A nanobody against an antibiotic biosynthesis monooxygenase

We start with a nanobody that lies across the strands and helices of its target, an antibiotic biosynthesis monooxygenase from Pseudomonadota.

The nanobody: QVQLVESGGGLVQPGGSLRLSCAASRSISRKDIEGWYRQAPGKERESVASHEIGVIGRYADSVKGRFTISRDNAKNTVYLQMNSLKPEDTAVYYCTTDDGRGNRDSWGQGTQVTVSS

The target: MSEQTARMSFISRMTVKSEKEAEFIRLAKALTEKVHAHEPDTLIYQFYRLREPHRFAVVESFTSEQAEHEHQNTEHFKALAPGLVDCLDGPYVREYLDPLEP

Co-folded model of the target and the binder:
Amino acid sequence: MSEQTARMSFISRMTVKSEKEAEFIRLAKALTEKVHAHEPDTLIYQFYRLREPHRFAVVESFTSEQAEHEHQNTEHFKALAPGLVDCLDGPYVREYLDPLEP
Amino acid sequence: QVQLVESGGGLVQPGGSLRLSCAASRSISRKDIEGWYRQAPGKERESVASHEIGVIGRYADSVKGRFTISRDNAKNTVYLQMNSLKPEDTAVYYCTTDDGRGNRDSWGQGTQVTVSS
């Protein structure tokens, strides 16, 4: 039996500074495009607007915790993520998600 | 629940530096997300710094360029390096973690920082 690494999935919810919302959306779209193009072990990577003004979420799912770590070490993450963080109005809140089926 | 103990506060002159430490009672996993908050008398608690989107530091505008958050996973400790302190930085400083349950619900007892001549 091979050792199977558990999937790593979560939703992060955040508030964005109103004057930086357009920049946040631009960077989120750019990062998402790079993730989809270059990261086969990133299974879900999607930003959403929440119903409250200036509120957003990102849903992320990786084949393993190691895959999430590798995502954070990509050139595109290093280039784009700091700008996204700069747009935030306070810390994001994260909820880890466990699949009902492996 | 993880227990958090802050230390490193004190009285310091304007322009001075302090390094706050936050020791955790258990290993801080990569899933744990940490931050620093402060509360001045008569004010609401406010976020000062946090690790966001992995390990990227986020800072309140009032402390950018002066404060740096870091962590040492081998020591289960989070740090806040505070430089160029101003009287407006006077507050009780709290560290917090969450284990990814959708809120921040583990808090330390706080450490007092007083910046005055």

Numbering is sequential along each chain, without an antibody scheme. CDR1 sits by target M8, E65 and Y96, CDR2 covers a largely hydrophobic patch around target F77, V85, P91 and Y92, and CDR3 pairs its backbone with target R94 and Y96. Structures and outcomes alike come from computer prediction, with no assay behind them.

We compare each variant with the best design so far, the parent sequence. Mutated residues are always the binder's, and the partners they touch are the target's.

1. We begin with E52H. The glutamate rests against target V85, P91 and Y92 and hydrogen-bonds to the Y92 backbone. Predicted binding is far weaker. The variant cannot be placed reliably, so blaming the loss of that bond is only a guess.

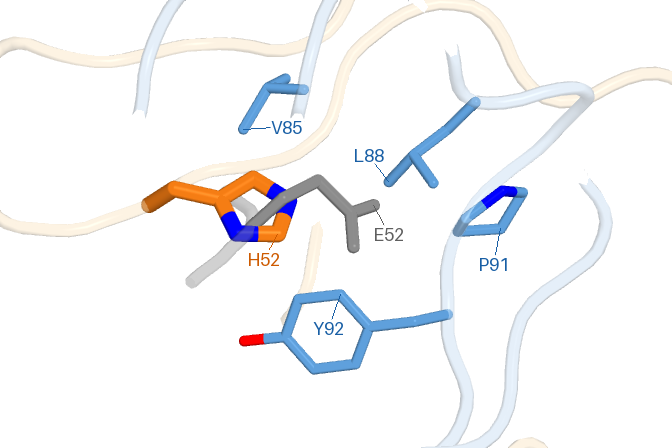
E52H, overlaid on the parent's pose, with target V85, L88, P91 and Y92 (old side chain gray, new orange, target blue). In every panel, a dashed line is a polar contact in that particular model; the text goes by what most predictions agree on, which may be fewer bonds.

2. Next come I53S, G54D and R58W. I53 contacts target F77, V85 and Y92, G54 grazes Q72 and Y92, and R58 lies over V85, L88, G90 and P91. The calculation strongly favors this variant, which becomes the parent sequence. S53 and D54 make only light contact, while W58 covers target V85, G90 and P91 and hydrogen-bonds to the L88 backbone. A flat ring with a hydrogen-bond donor plausibly suits this loop, though the mutations share the credit.

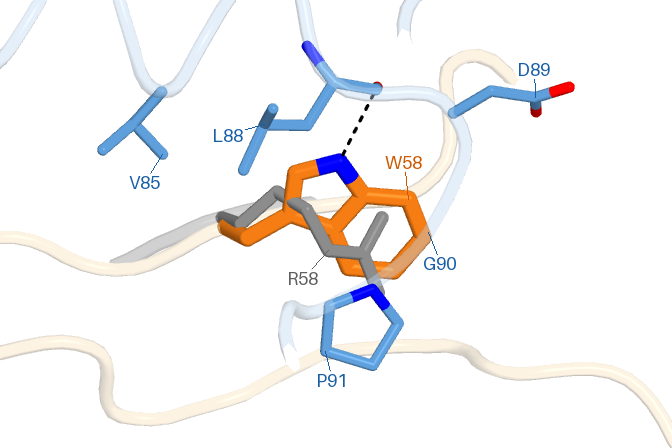
R58W with target V85 and the loop from L88 to P91.

3. Now take R30S, K31G and G100N. R30 forms a salt bridge with target E68, K31 lies against M8, E65 and Y96, and G100 pairs with the Y96 backbone. The variant scores far below its parent. S30 and G31 only skim the target and N100 has no stable partner, so several losses probably add up.

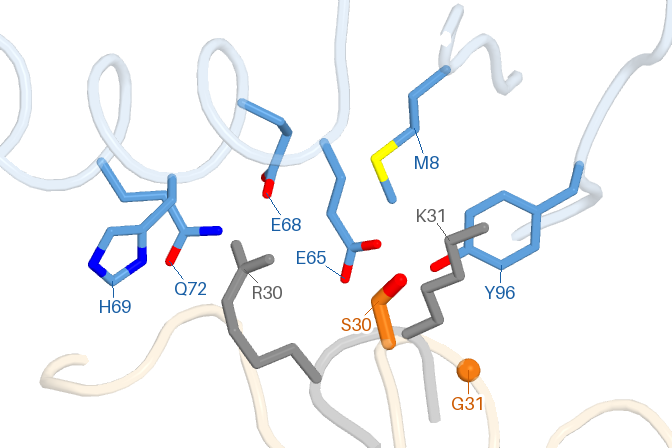
R30S and K31G with target M8, E65, E68, H69 and Y96.

4. I56L changes a residue touching target F77, A81, P82 and V85. Predicted binding is essentially unchanged, and the parent sequence stays. Leucine keeps all those partners except V85, suggesting that either isomer can serve.

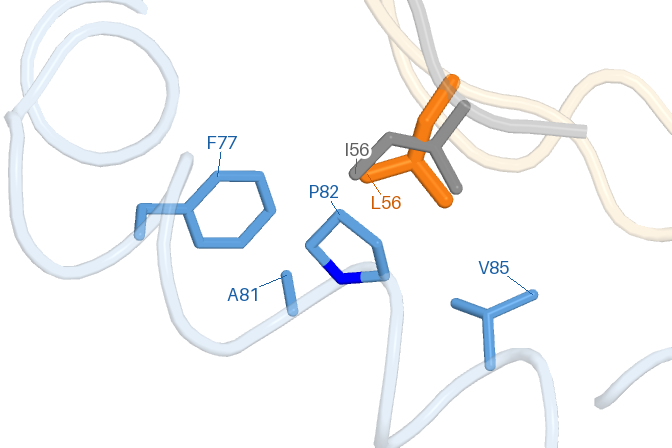
I56L with target F77, A81, P82 and V85.

5. Consider I33V, G100E and N103E. I33 touches target Y92, G100 bonds to Y96, and N103 brushes V93. This combination underperforms in silico. E100 keeps the backbone bond, but V33 and E103 make no lasting contact, and binder K31 loses its bond to target Y96. Valine may be too short to reach.

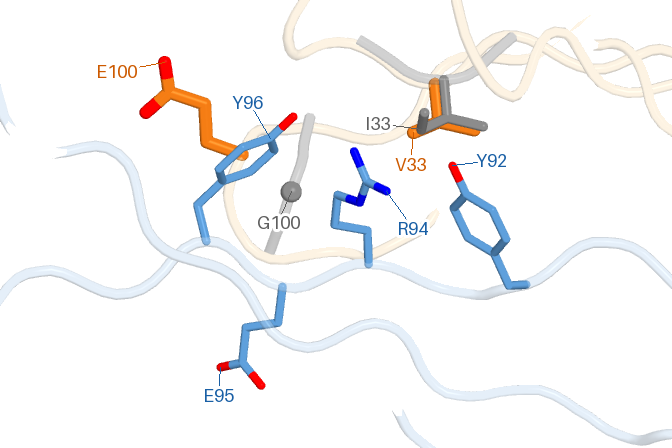
G100E and I33V with target Y92, R94, E95 and Y96.

6. Here I28L and D54E accompany I56L. I28 has no stable contact, D54 grazes target H69 and Q72, and I56 sits on the hydrophobic patch. Predicted binding is stronger, and all three carry forward. L28 and E54 have no regular partners and L56 keeps only target F77, but binder E52 gains hydrogen bonds to target Q72 and Y92. The benefit may be indirect, through a resettled CDR2.

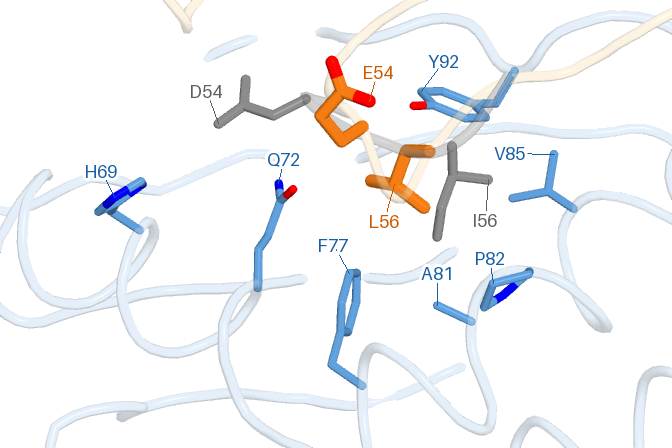
I56L and D54E with target H69, Q72, F77, V85 and Y92.

7. We turn to L56Y, G57A and N103Y. L56 leans on target F77, while G57 and N103 skim V85 and V93, respectively. The calculation disfavors the variant. The light contacts persist, but Y56 moves to target P82 and V85, and binder E52 loses its bond to Q72. Perhaps the added bulk displaces the loop.

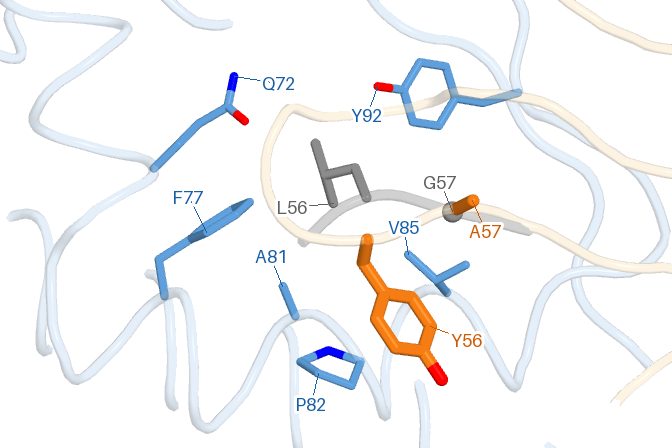
L56Y and G57A with target Q72, F77, P82 and V85.

8. K31S replaces a lysine that lies against target M8, E65 and Y96, with a salt bridge to E65 and a backbone hydrogen bond to Y96. It scores below the parent sequence. Serine retains only packing against Y96, which suggests that lysine's reach and charge matter.

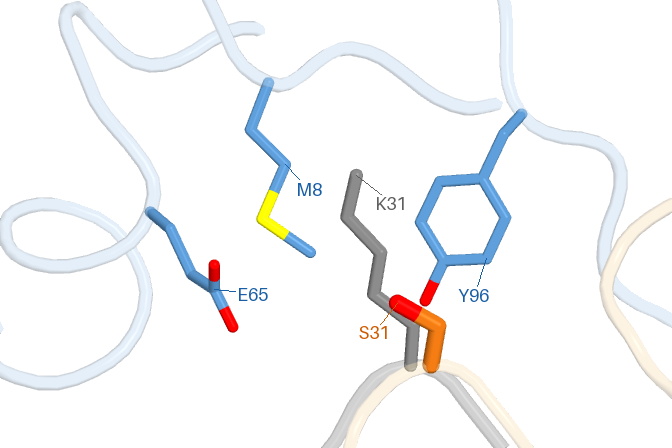
K31S with target M8, E65 and Y96.

9. What about K31R, S53F and D98S? K31 bridges to target E65, S53 hydrogen-bonds to Q72, and D98 touches R94 and bonds to its backbone. Predicted binding is weaker. R31 keeps M8 and Y96 but misses E65, F53 contacts Q72, F77 and V85, and S98 disengages. The extra packing apparently cannot repay the lost polar interactions.

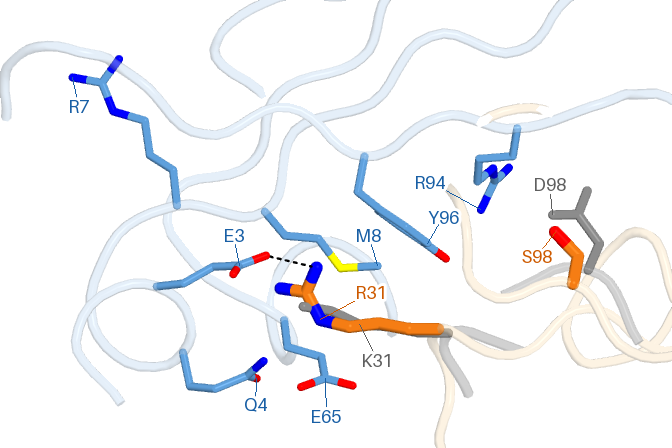
K31R and D98S with target M8, E65, R94 and Y96.

10. This variant combines K31Y, V55P and D99G. K31 holds its salt bridge, V55 nestles against target F77, K78 and P82, and D99 brushes Y96. It underperforms by a wide margin in silico. Y31 keeps only packing against M8 and Y96, P55 leaves its patch, and G99 grazes Y92 and V93. Losing both charge pairing and hydrophobic contact is a likely cause.

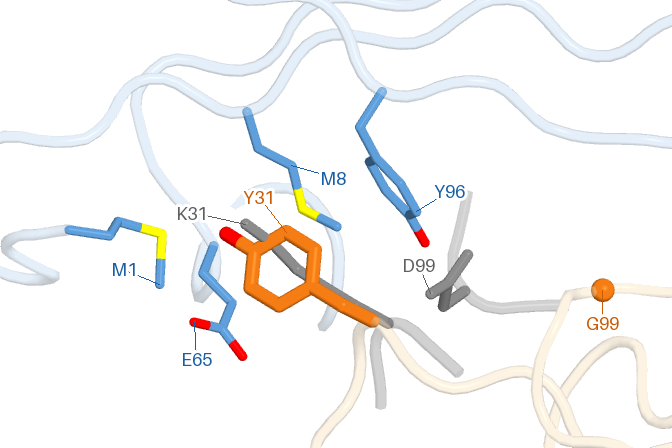
K31Y and D99G with target M1, M8, E65 and Y96.

11. Now we have I33M, E52H and V55G. I33 touches target Y92 and R94, E52 bonds to Q72 and Y92 and forms a salt bridge with R94, and V55 covers F77, K78 and P82. The variant is disfavored by the calculation. M33 keeps Y92, H52 hydrogen-bonds to R94 and Y96, and G55 merely brushes Q72. Histidine's new bonds may not offset the missing salt bridge and valine packing.

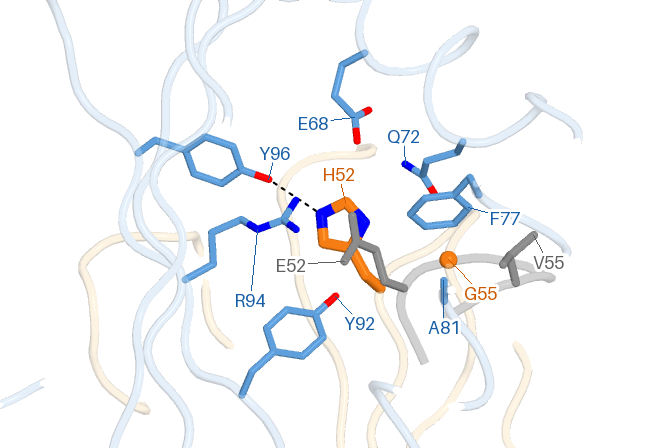
E52H and V55G with target Q72, F77, Y92, R94 and Y96.

12. D98G removes the side chain that bonds to the backbone of target R94. The result is weaker predicted binding. G98 has no lasting contact, and binder I33 and E52 lose their holds on target Y92 and Q72, respectively. The aspartate seems to help seat the neighboring loops too.

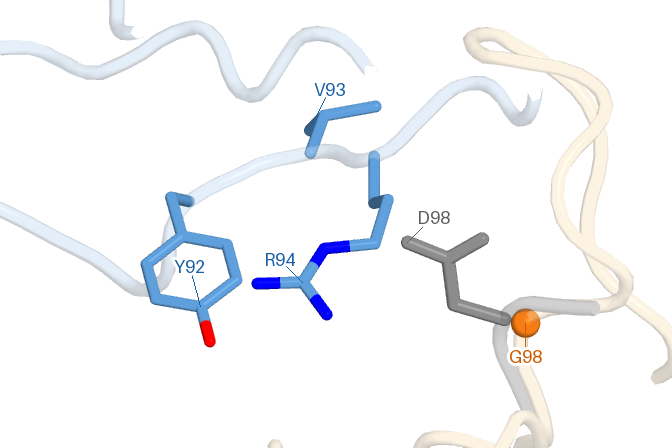
D98G with target Y92, V93 and R94.

13. G102T alters a glycine whose backbone pairs with that of target R94. In silico, it underperforms. The pairing disappears, as does the bond from binder D98 to R94. A branched side chain may not fit the backbone geometry needed here.

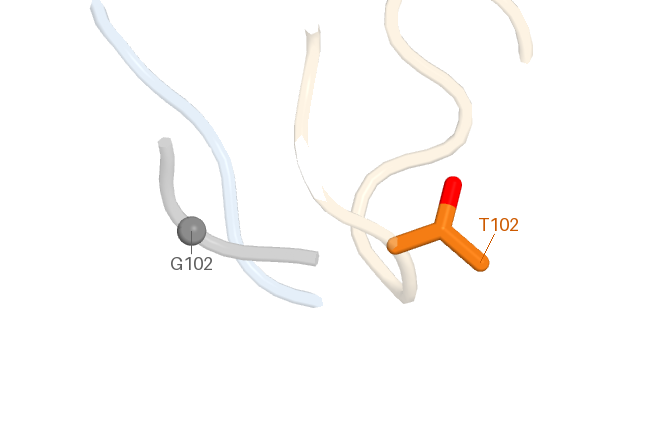
G102T, with the parent overlaid on the variant's pose.

14. Next are W58L, G100Y and R101F. W58 covers target V85, G90 and P91, G100 pairs with Y96, and R101 skims R94 and E95. The variant scores far below the parent sequence. No reliable pose emerges, so contacts cannot explain the drop.

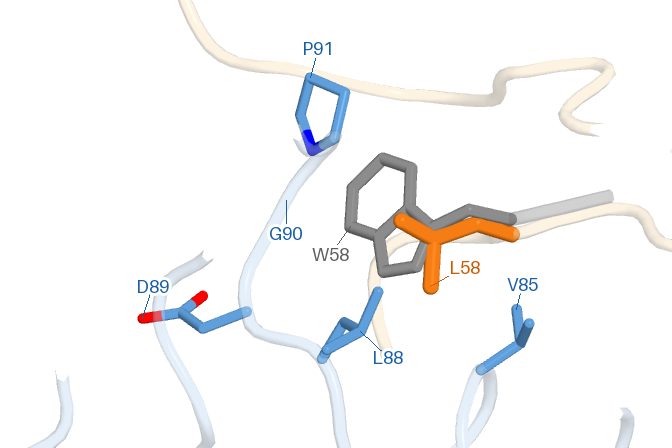
W58L with target V85 and residues L88 to P91.

15. Take I33L, S53I and G100R, where I33 touches target Y92 and R94, S53 bonds to Q72, and G100 bonds to Y96. Predicted binding is much weaker. Each replacement only grazes those same partners, suggesting a looser fit across all three CDRs.

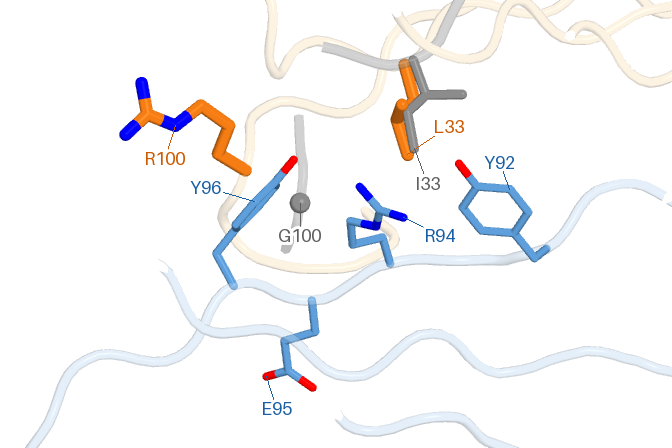
G100R and I33L with target Y92, R94, E95 and Y96.

16. G57T adds a side chain where glycine just brushes target V85. It outperforms the parent sequence in silico and takes its place. Threonine also just brushes V85, so the contacts do not explain the gain. It might restrict the loop's flexibility.

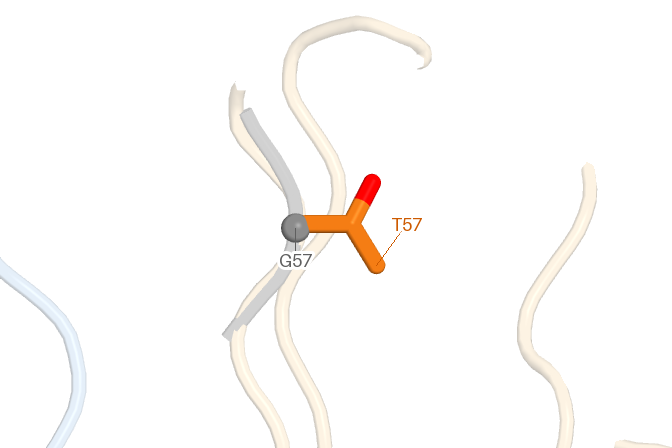
A close view of G57T.

17. Then come K31V, S50W and L56A. K31 engages target M8, E65 and Y96, S50 skims P91, and L56 touches F77. The calculation strongly disfavors this set. W50 settles against P91 and A56 against V85, but V31 disengages, and binder R30 loses target E68 and H69. A loosened CDR1 probably outweighs the new packing.

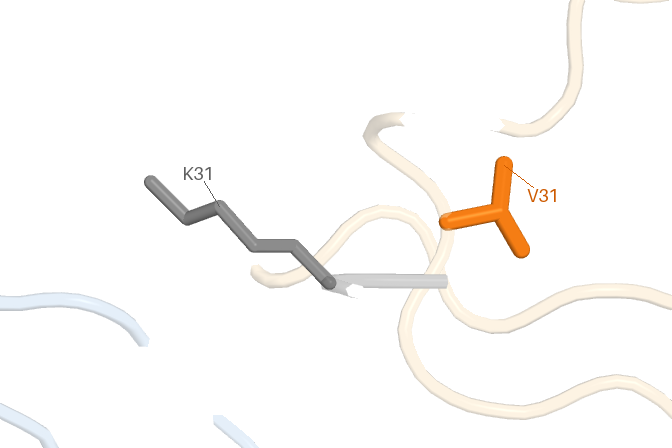
K31V, with the parent overlaid on the variant's pose.

18. Consider T57Y, G100D and R104Y. T57 grazes target V85, G100 pairs with Y96, and R104 lightly touches P91 and Y92. This variant scores far below its parent. Y57 still grazes V85 and D100 keeps the backbone bond, but Y104 has no stable partner. Binder D98 also loses target R94, and binder K31 loses M8, so the cost may lie in disturbed neighbors.

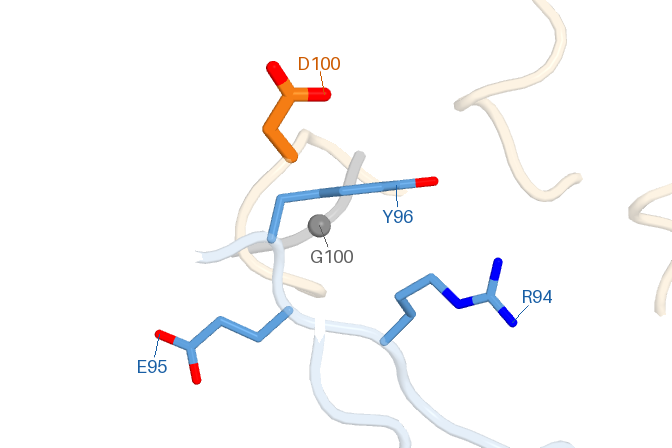
G100D with target R94, E95 and Y96.

The best design is variant 16, which carries I28L, I53S, G54E, I56L, G57T and R58W. It scores far above the starting design, and its interface is predicted with confidence.

Its sequence: QVQLVESGGGLVQPGGSLRLSCAASRSLSRKDIEGWYRQAPGKERESVASHESEVLTWYADSVKGRFTISRDNAKNTVYLQMNSLKPEDTAVYYCTTDDGRGNRDSWGQGTQVTVSS

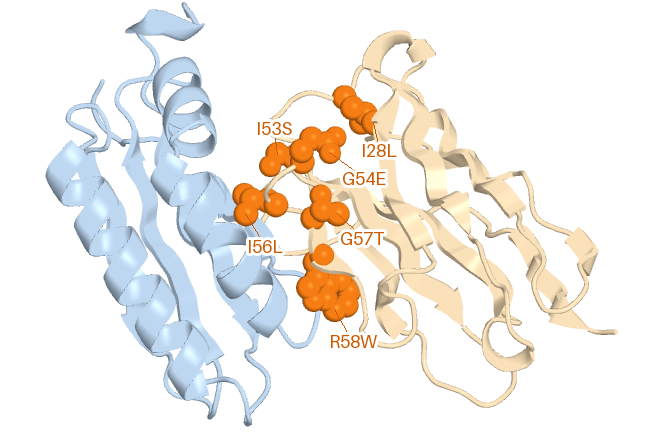
The final complex, with the target pale blue, the binder pale orange and side chains that differ from the start as orange spheres.

So what does this target want? In CDR1, the predictions favor positive side chains facing an acidic helix, with binder R30 at target E68 and binder K31 at E65. The lysine also lies along target M8 and Y96, and every variant replacing it is disfavored. Binder I33 adds hydrophobic contact with target Y92 and R94.

In CDR2, they favor tryptophan at 58 over target V85, G90 and P91, aliphatic residues at 55 and 56 against F77, and threonine over glycine at 57. Polar partners complete the fit: binder E52 reaches target Q72, Y92 and R94, despite the like charge of nearby E68, and binder S53 bonds to Q72. Framework D61 and K64 form salt bridges with target K17 and D86, though no variant tests them.

In CDR3, the predictions favor a close fit to the target strand, with binder D98 and G102 bonding to the R94 backbone and binder G100 to that of Y96. They argue against adding side chains at these glycines, although position 100 never changes alone, and against giving up salt bridges and hydrogen bonds for more hydrophobic bulk.